Interviewer: The surface this nanobody covers is a largely hydrophobic helical patch, bordered by loops with charged and polar residues, on a STAS domain-containing protein from Rhodobacterales.

The target sequence is: MTRHVPLHDRLDHRSAPALLEALRAGAGDDLVLDAADVRHLGALPLQILLSAAKTRAASGRSTRLVNASDACLEMLDLFGFTPDTLTRPETWT

The starting nanobody is: QLQLVESGGGLVQAGGSMRLSCAASRNLDIQFMGWHRQAPGKQRELVAKILFDRIAMADSVKGRFTISRDNTKNTVYLQMNSLKVEDTAVYYCAAEPLVTESVYWGQGTQVTVSS

Computed backbone of the complex, before any changes:
Amino acid sequence: MTRHVPLHDRLDHRSAPALLEALRAGAGDDLVLDAADVRHLGALPLQILLSAAKTRAASGRSTRLVNASDACLEMLDLFGFTPDTLTRPETWT
Amino acid sequence: QLQLVESGGGLVQAGGSMRLSCAASRNLDIQFMGWHRQAPGKQRELVAKILFDRIAMADSVKGRFTISRDNTKNTVYLQMNSLKVEDTAVYYCAAEPLVTESVYWGQGTQVTVSS
Repeated sequence: MTRHVPLHDRLDHRSAPALLEALRAGAGDDLVLDAADVRHLGALPLQILLSAAKTRAASGRSTRLVNASDACLEMLDLFGFTPDTLTRPETWT
Repeated sequence: QLQLVESGGGLVQAGGSMRLSCAASRNLDIQFMGWHRQAPGKQRELVAKILFDRIAMADSVKGRFTISRDNTKNTVYLQMNSLKVEDTAVYYCAAEPLVTESVYWGQGTQVTVSS
């Protein structure tokens, strides 16, 4: 099955617990992260997204990030990621 | 507020080495520290990062540059070896403390590699 998770507009340390809980639900499913609303992305939520992608890859499941705005892409680029590399742990070095 | 102080830049001949330092002014829980550079007429690009327990280097510097961190001093280092003229740029330190949700930038330090 595929779980669709809409991301909050401000992903920061205050929203990180809710994000973690949403990603733990249905951990056996393929994951689609919907970034349409994302206006801010901090390092802690980013680590949570990386961990979710790694956990799914370890069980043969996929993760995708979709609908990222230019603002979201710019923040990912600051950390050295694209939507593709963020969700593909085999590309991490 | 967090201040980042870069040091160690300057003029070096091609094939030489240089070490940059970036010290954070406060003992904050900093989960991202990295080096970016901006060459004349180019966009700023990530050179090296430490993100939690992950280290990554841009392809253009792999095997030549090394990033390291001293958490007791809140300092990140960039060791640059086998420098090329193409490495000439202003190098900026960047950091994101856990609680501030913002990326802080240093003022930059010039690295000039002469042939």

How should we read the variants?

Designer: The structures and binding effects are all computed, so however believable they seem, none is a measurement. Each variant is compared with the baseline, the best design so far. Numbering runs sequentially along each chain, without an antibody scheme.

Interviewer: In the binder's CDR3, Val103 rests against target Leu78. What does V103L do?

Designer: Predicted binding is about the same, so valine stays. Leucine meets Leu78 too, and its extra carbon apparently adds little.

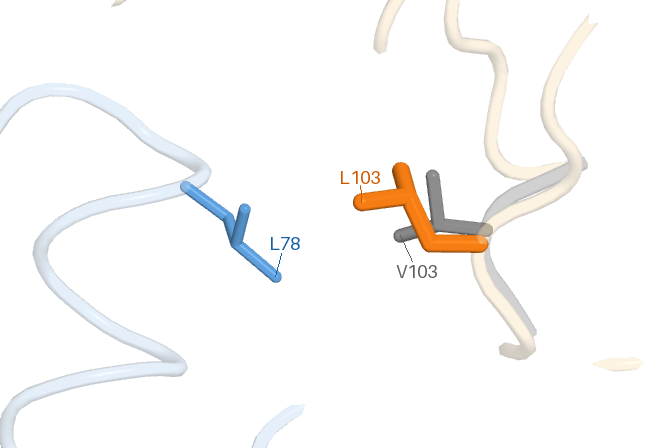
V103L beside target Leu78, with the old side chain gray, the new one orange and the target blue. In every panel, a dashed line is a polar contact in that particular model; the text counts only contacts that most of the models share.

Interviewer: Binder Lys49, in CDR2, hydrogen-bonds to the backbone of target Phe79. What about K49N?

Designer: It is predicted to improve binding and joins the baseline. Asparagine makes the same bond, while binder Glu96 loses its packing against target Ala43. These contacts don't explain the gain.

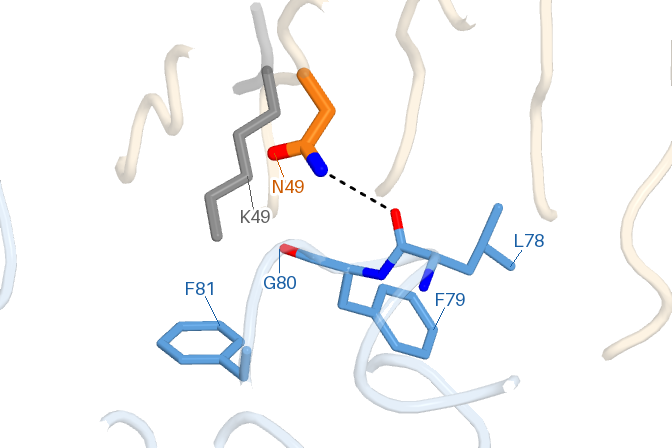
K49N with target Leu78, Phe79, Gly80 and Phe81.

Interviewer: CDR3's Glu101 hydrogen-bonds to target His13 and lies against the similarly charged Asp12. How does E101T fare?

Designer: Binding is expected to stay level, and the change is dropped. Threonine touches Asp12 and makes backbone hydrogen bonds with target Arg10 and His40. Relief from charge repulsion may offset losing the bonds to His13.

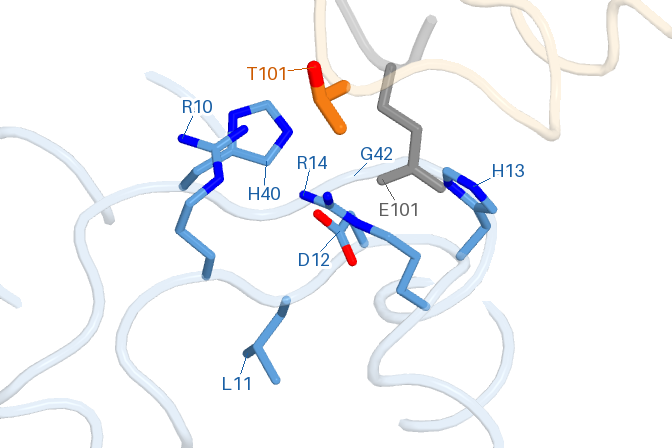
E101T among target Arg10, Asp12, His13 and His40.

Interviewer: And E101D, at that same glutamate?

Designer: This change is predicted to improve binding, and it is kept. Aspartate retains the His13 bonds and adds a backbone bond to target His40, while binder Glu96 regains its packing against target Ala43. The charge near Asp12 remains, so the shorter side chain probably just fits this loop better.

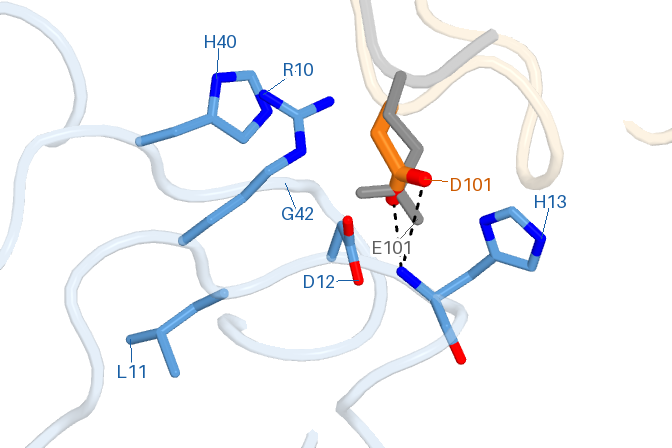
E101D near target Asp12, His13 and His40.

Interviewer: CDR2's Arg54 bonds to target Gln47 and touches Leu50 and Trp92. CDR3's Glu96 lies against target Gly42 and Ala43, bonding to the latter's backbone. What happens with R54W and E96Y?

Designer: Together they are predicted to impair binding severely, so neither is kept. Tryptophan touches the same three residues without the hydrogen bond, and tyrosine shifts to target Leu78 and Phe79. Losing glutamate's backbone bond is a plausible cause, but the two effects can't be separated.

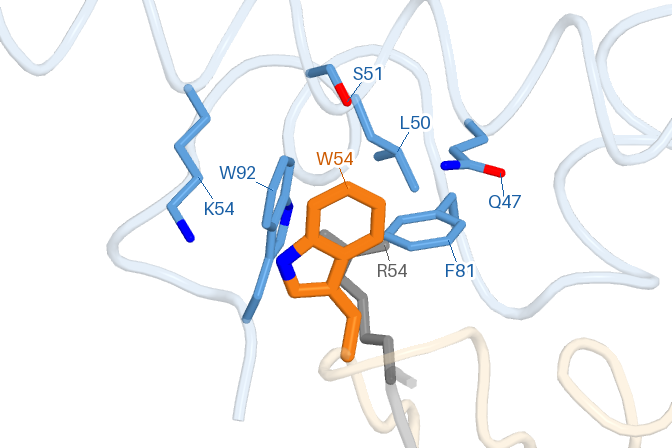
R54W with target Gln47, Leu50 and Trp92.

Interviewer: CDR1's Phe32 touches target Phe79, whose backbone bonds to binder Asn49. What of F32Y with N49K?

Designer: The pair is predicted to impair binding greatly, and the baseline holds. Both contacts persist, and tyrosine adds a bond to the backbone of target Leu78. Burying its hydroxyl may cost more than that bond repays, though lysine could also contribute.

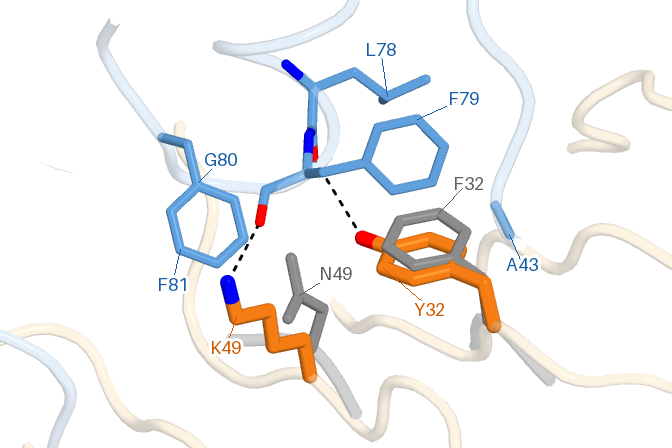
F32Y and N49K around target Leu78, Phe79 and Phe81.

Interviewer: Take R54T with D101H, changing the arginine beside target Gln47, Leu50 and Trp92 and the aspartate bonded to His13 and His40.

Designer: That is predicted to impair binding sharply and is set aside. Threonine keeps only Trp92, and histidine turns to target Arg10. Contacts disappear at both sites, so either change could be responsible.

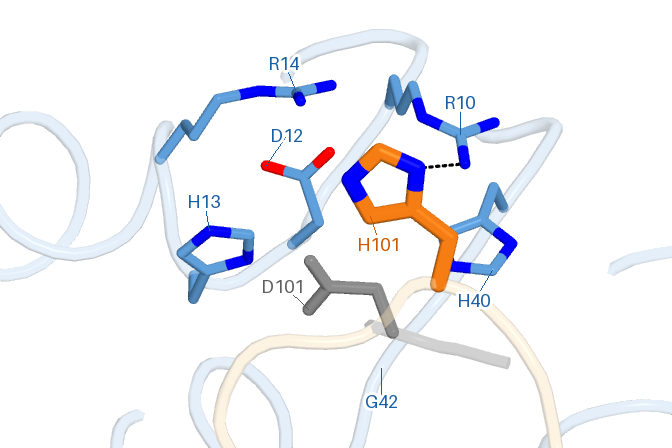
D101H among target Arg10, Asp12, His13 and His40.

Interviewer: Neither Ala56 in CDR2 nor Ser102 in CDR3 touches the target consistently. What do A56G and S102E do?

Designer: They are predicted to improve binding, and both carry forward. Glu102 forms a salt bridge with target Arg10, while Gly56 grazes target Thr93. Binder Phe32 also gains contact with target Leu78, and binder His36 trades packing there for a bond to its backbone. The salt bridge may help, but this variant doesn't isolate it.

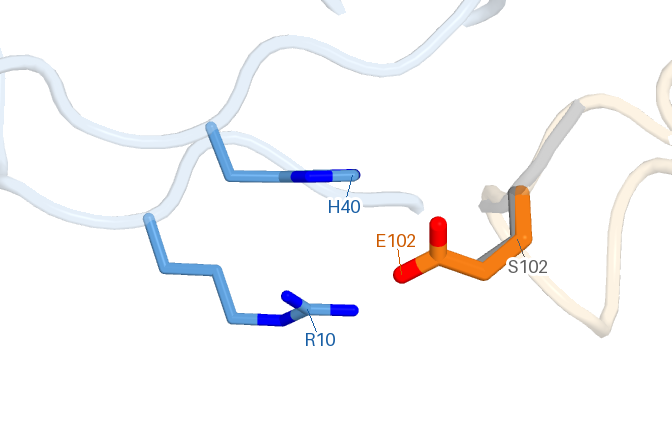
S102E with target Arg10 and His40.

Interviewer: Binder Asn49 bonds to target Phe79, and Gly56 just reaches target Thr93. How about N49V with G56Y?

Designer: The combination is predicted to impair binding, so it is left behind. Valine's side chain cannot hydrogen-bond and only brushes target Leu78 and Phe79, while tyrosine meets Gly80. The missing bond, the added bulk or both may matter.

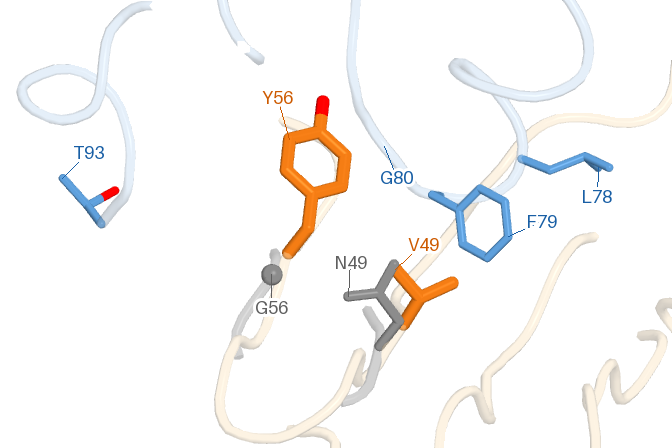
N49V and G56Y near target Phe79, Gly80 and Thr93.

Interviewer: CDR2's Met57 has a glancing contact with target Thr93. And M57Y?

Designer: Predicted binding hardly moves, and methionine remains. Tyrosine finds no lasting contact, suggesting that this position contributes little.

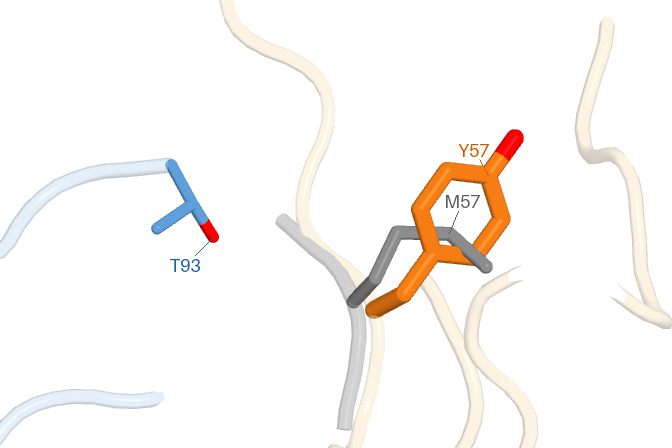
M57Y with target Thr93.

Interviewer: CDR1's Gln31 has no regular partner, and binder Arg54 now lies against target Leu50 and Trp92. What follows from Q31P and R54L?

Designer: This variant is predicted to improve binding and becomes the baseline. Proline contacts target Ala43, and leucine keeps Trp92. Proline may stiffen its loop, and leucine may suit the hydrophobic surroundings, but neither can take sole credit.

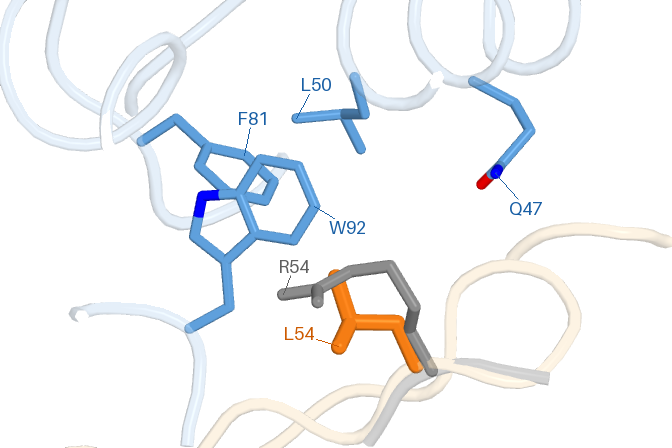
R54L near target Gln47, Leu50 and Trp92.

Interviewer: Binder Asn49 still bonds to target Phe79, while Gly56 now lacks a stable contact. What if N49K and G56A restore the starting residues?

Designer: They are predicted to improve binding, and both are kept. Lysine holds the Phe79 bond and also lies against target Phe81. Alanine skims target Trp92, and binder Lys62 gains a bond to the backbone of target Thr93. Since asparagine ranks above lysine in the starting design, either the preference depends on context or alanine supplies the gain.

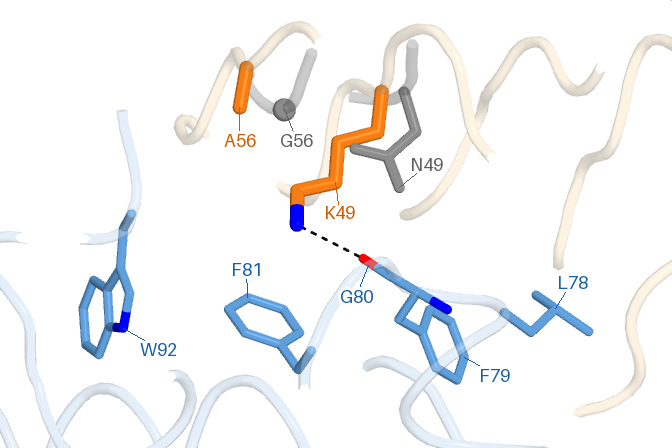
N49K and G56A with target Phe79, Phe81 and Trp92.

Interviewer: With binder Ala56 lightly touching target Trp92, what does A56F do?

Designer: It is predicted to impair binding strongly, so alanine stays. Phenylalanine scarcely reaches target Thr93, while binder Phe32 and Leu54 lose target Leu78 and Trp92, respectively. The ring probably disturbs how the surfaces meet.

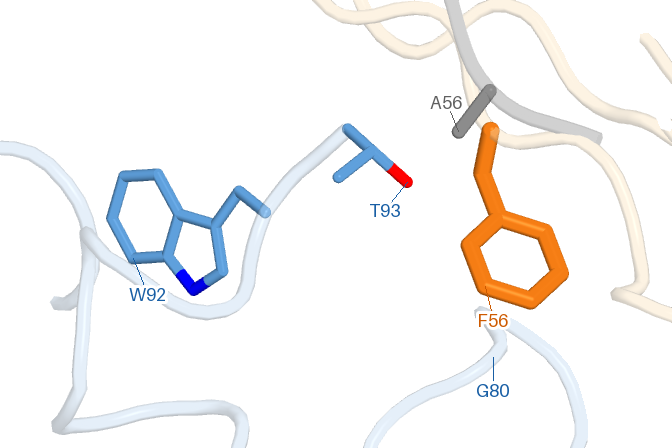
A56F beside target Gly80, Trp92 and Thr93.

Interviewer: CDR3's Val99 makes only faint contact with target His13. What about V99L?

Designer: Leucine is predicted to impair binding severely and is not adopted. The variant has no reliable modelled placement on the target, so contacts can't tell us why.

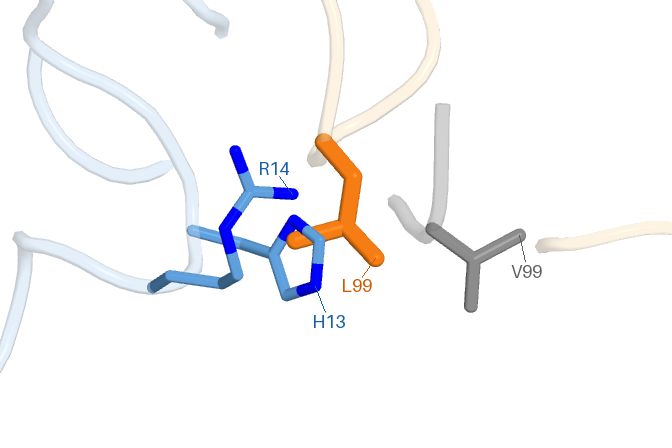
V99L laid onto the earlier design's pose, near target His13 and Arg14.

Interviewer: Binder Glu102 has its salt bridge with target Arg10. What happens with E102R?

Designer: Binding is predicted to be essentially unchanged, and glutamate stays. Arginine has no settled contact, and binder Pro31 loses target Ala43. The bridge seems dispensable, perhaps because water competes for those charges.

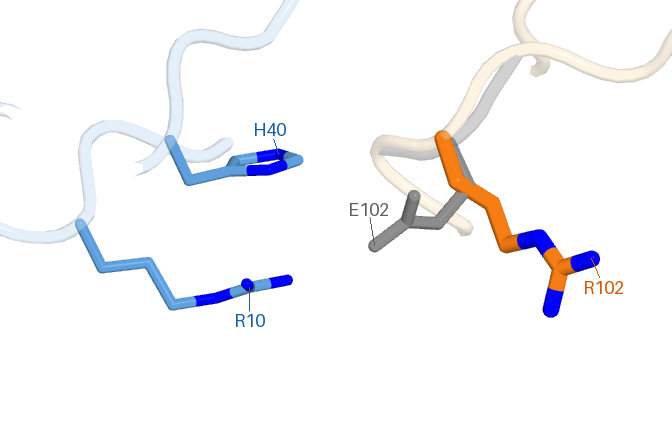
E102R with target Arg10 and His40.

Interviewer: And A56L, replacing the alanine at the edge of target Trp92?

Designer: That is predicted to impair binding greatly, leaving the baseline as it is. Leucine contacts target Gly80 and Trp92, but binder Pro31, Phe32 and Leu54 lose packing. As with phenylalanine, bulk here seems to displace other contacts.

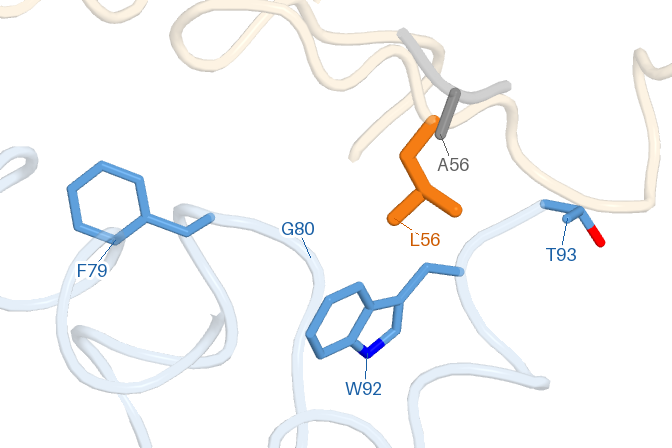
A56L among target Phe79, Gly80 and Trp92.

Interviewer: Binder Leu54 rests on target Trp92, and Asp101 bonds to target His13 and His40. How do L54Y and D101A fare?

Designer: They are predicted to impair binding by a wide margin, and both are dropped. Tyrosine still meets Trp92, while alanine keeps target Asp12 and His40 but loses His13. That loss may matter, although threonine's earlier tolerance without those bonds leaves tyrosine's bulk a possible cause too.

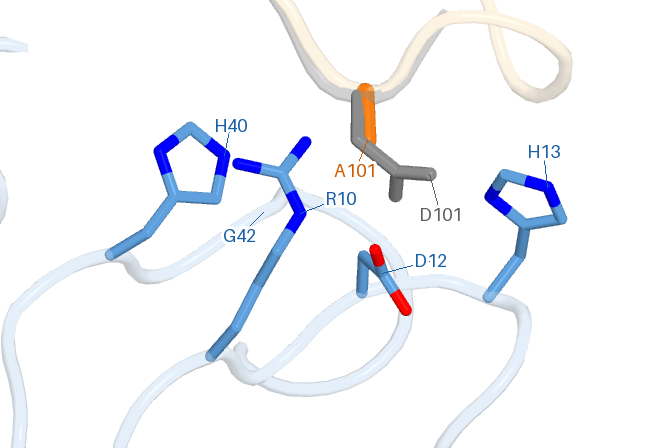
D101A near target Asp12, His13 and His40.

Interviewer: CDR2's Phe52 lies across target Ala43, Leu44 and Gln47. What does F52I do?

Designer: The change is predicted to impair binding heavily, so phenylalanine remains. Isoleucine reaches only Gln47, suggesting that the broad ring is needed to cover this stretch of helix.

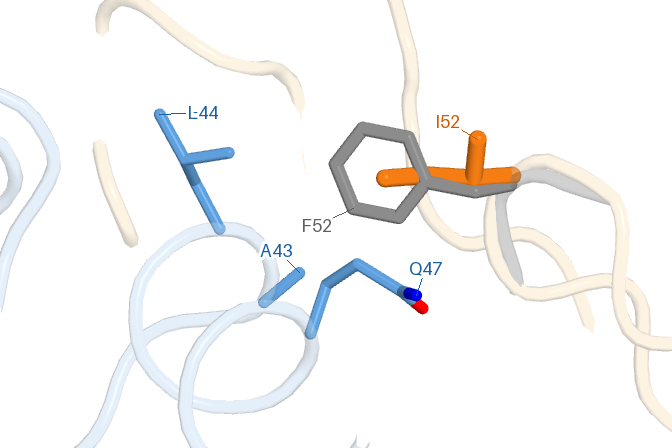
F52I against target Ala43, Leu44 and Gln47.

Interviewer: Which design comes out best overall?

Designer: The one carrying Q31P, R54L, E101D and S102E. It is predicted to bind far better than the start, with a confidently modelled interface.

Its sequence is: QLQLVESGGGLVQAGGSMRLSCAASRNLDIPFMGWHRQAPGKQRELVAKILFDLIAMADSVKGRFTISRDNTKNTVYLQMNSLKVEDTAVYYCAAEPLVTDEVYWGQGTQVTVSS

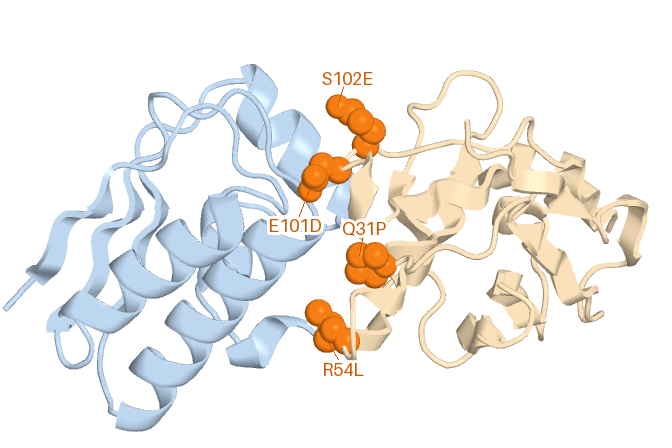
The whole final complex, with the target pale blue, the binder pale orange and side chains that differ from the start as orange spheres.

Interviewer: So what does this target want from a binder?

Designer: The predictions favor hydrophobic cover for its helices. Binder Phe52 spans target Ala43, Leu44 and Gln47, while binder Phe32, Val103 and Trp105 gather around target Leu78. Binder Pro31 and Leu54, favored as a pair, meet target Ala43 and Trp92.

They also favor polar side chains that reach the target's backbone: binder His36 to Leu78, Lys49 or Asn49 to Phe79, and Glu96 to Ala43. At binder position 101, aspartate does best, bonding to target His13 and His40 despite a nearby negative charge. Binder positions 57, 102 and 103 tolerate the alternatives tried.

The predictions argue most clearly against bulk at binder position 56, leucine at 99 and isoleucine in place of the ring at 52. Tyrosine at 32, 54 or 96 also looks risky, though that evidence comes only from paired changes.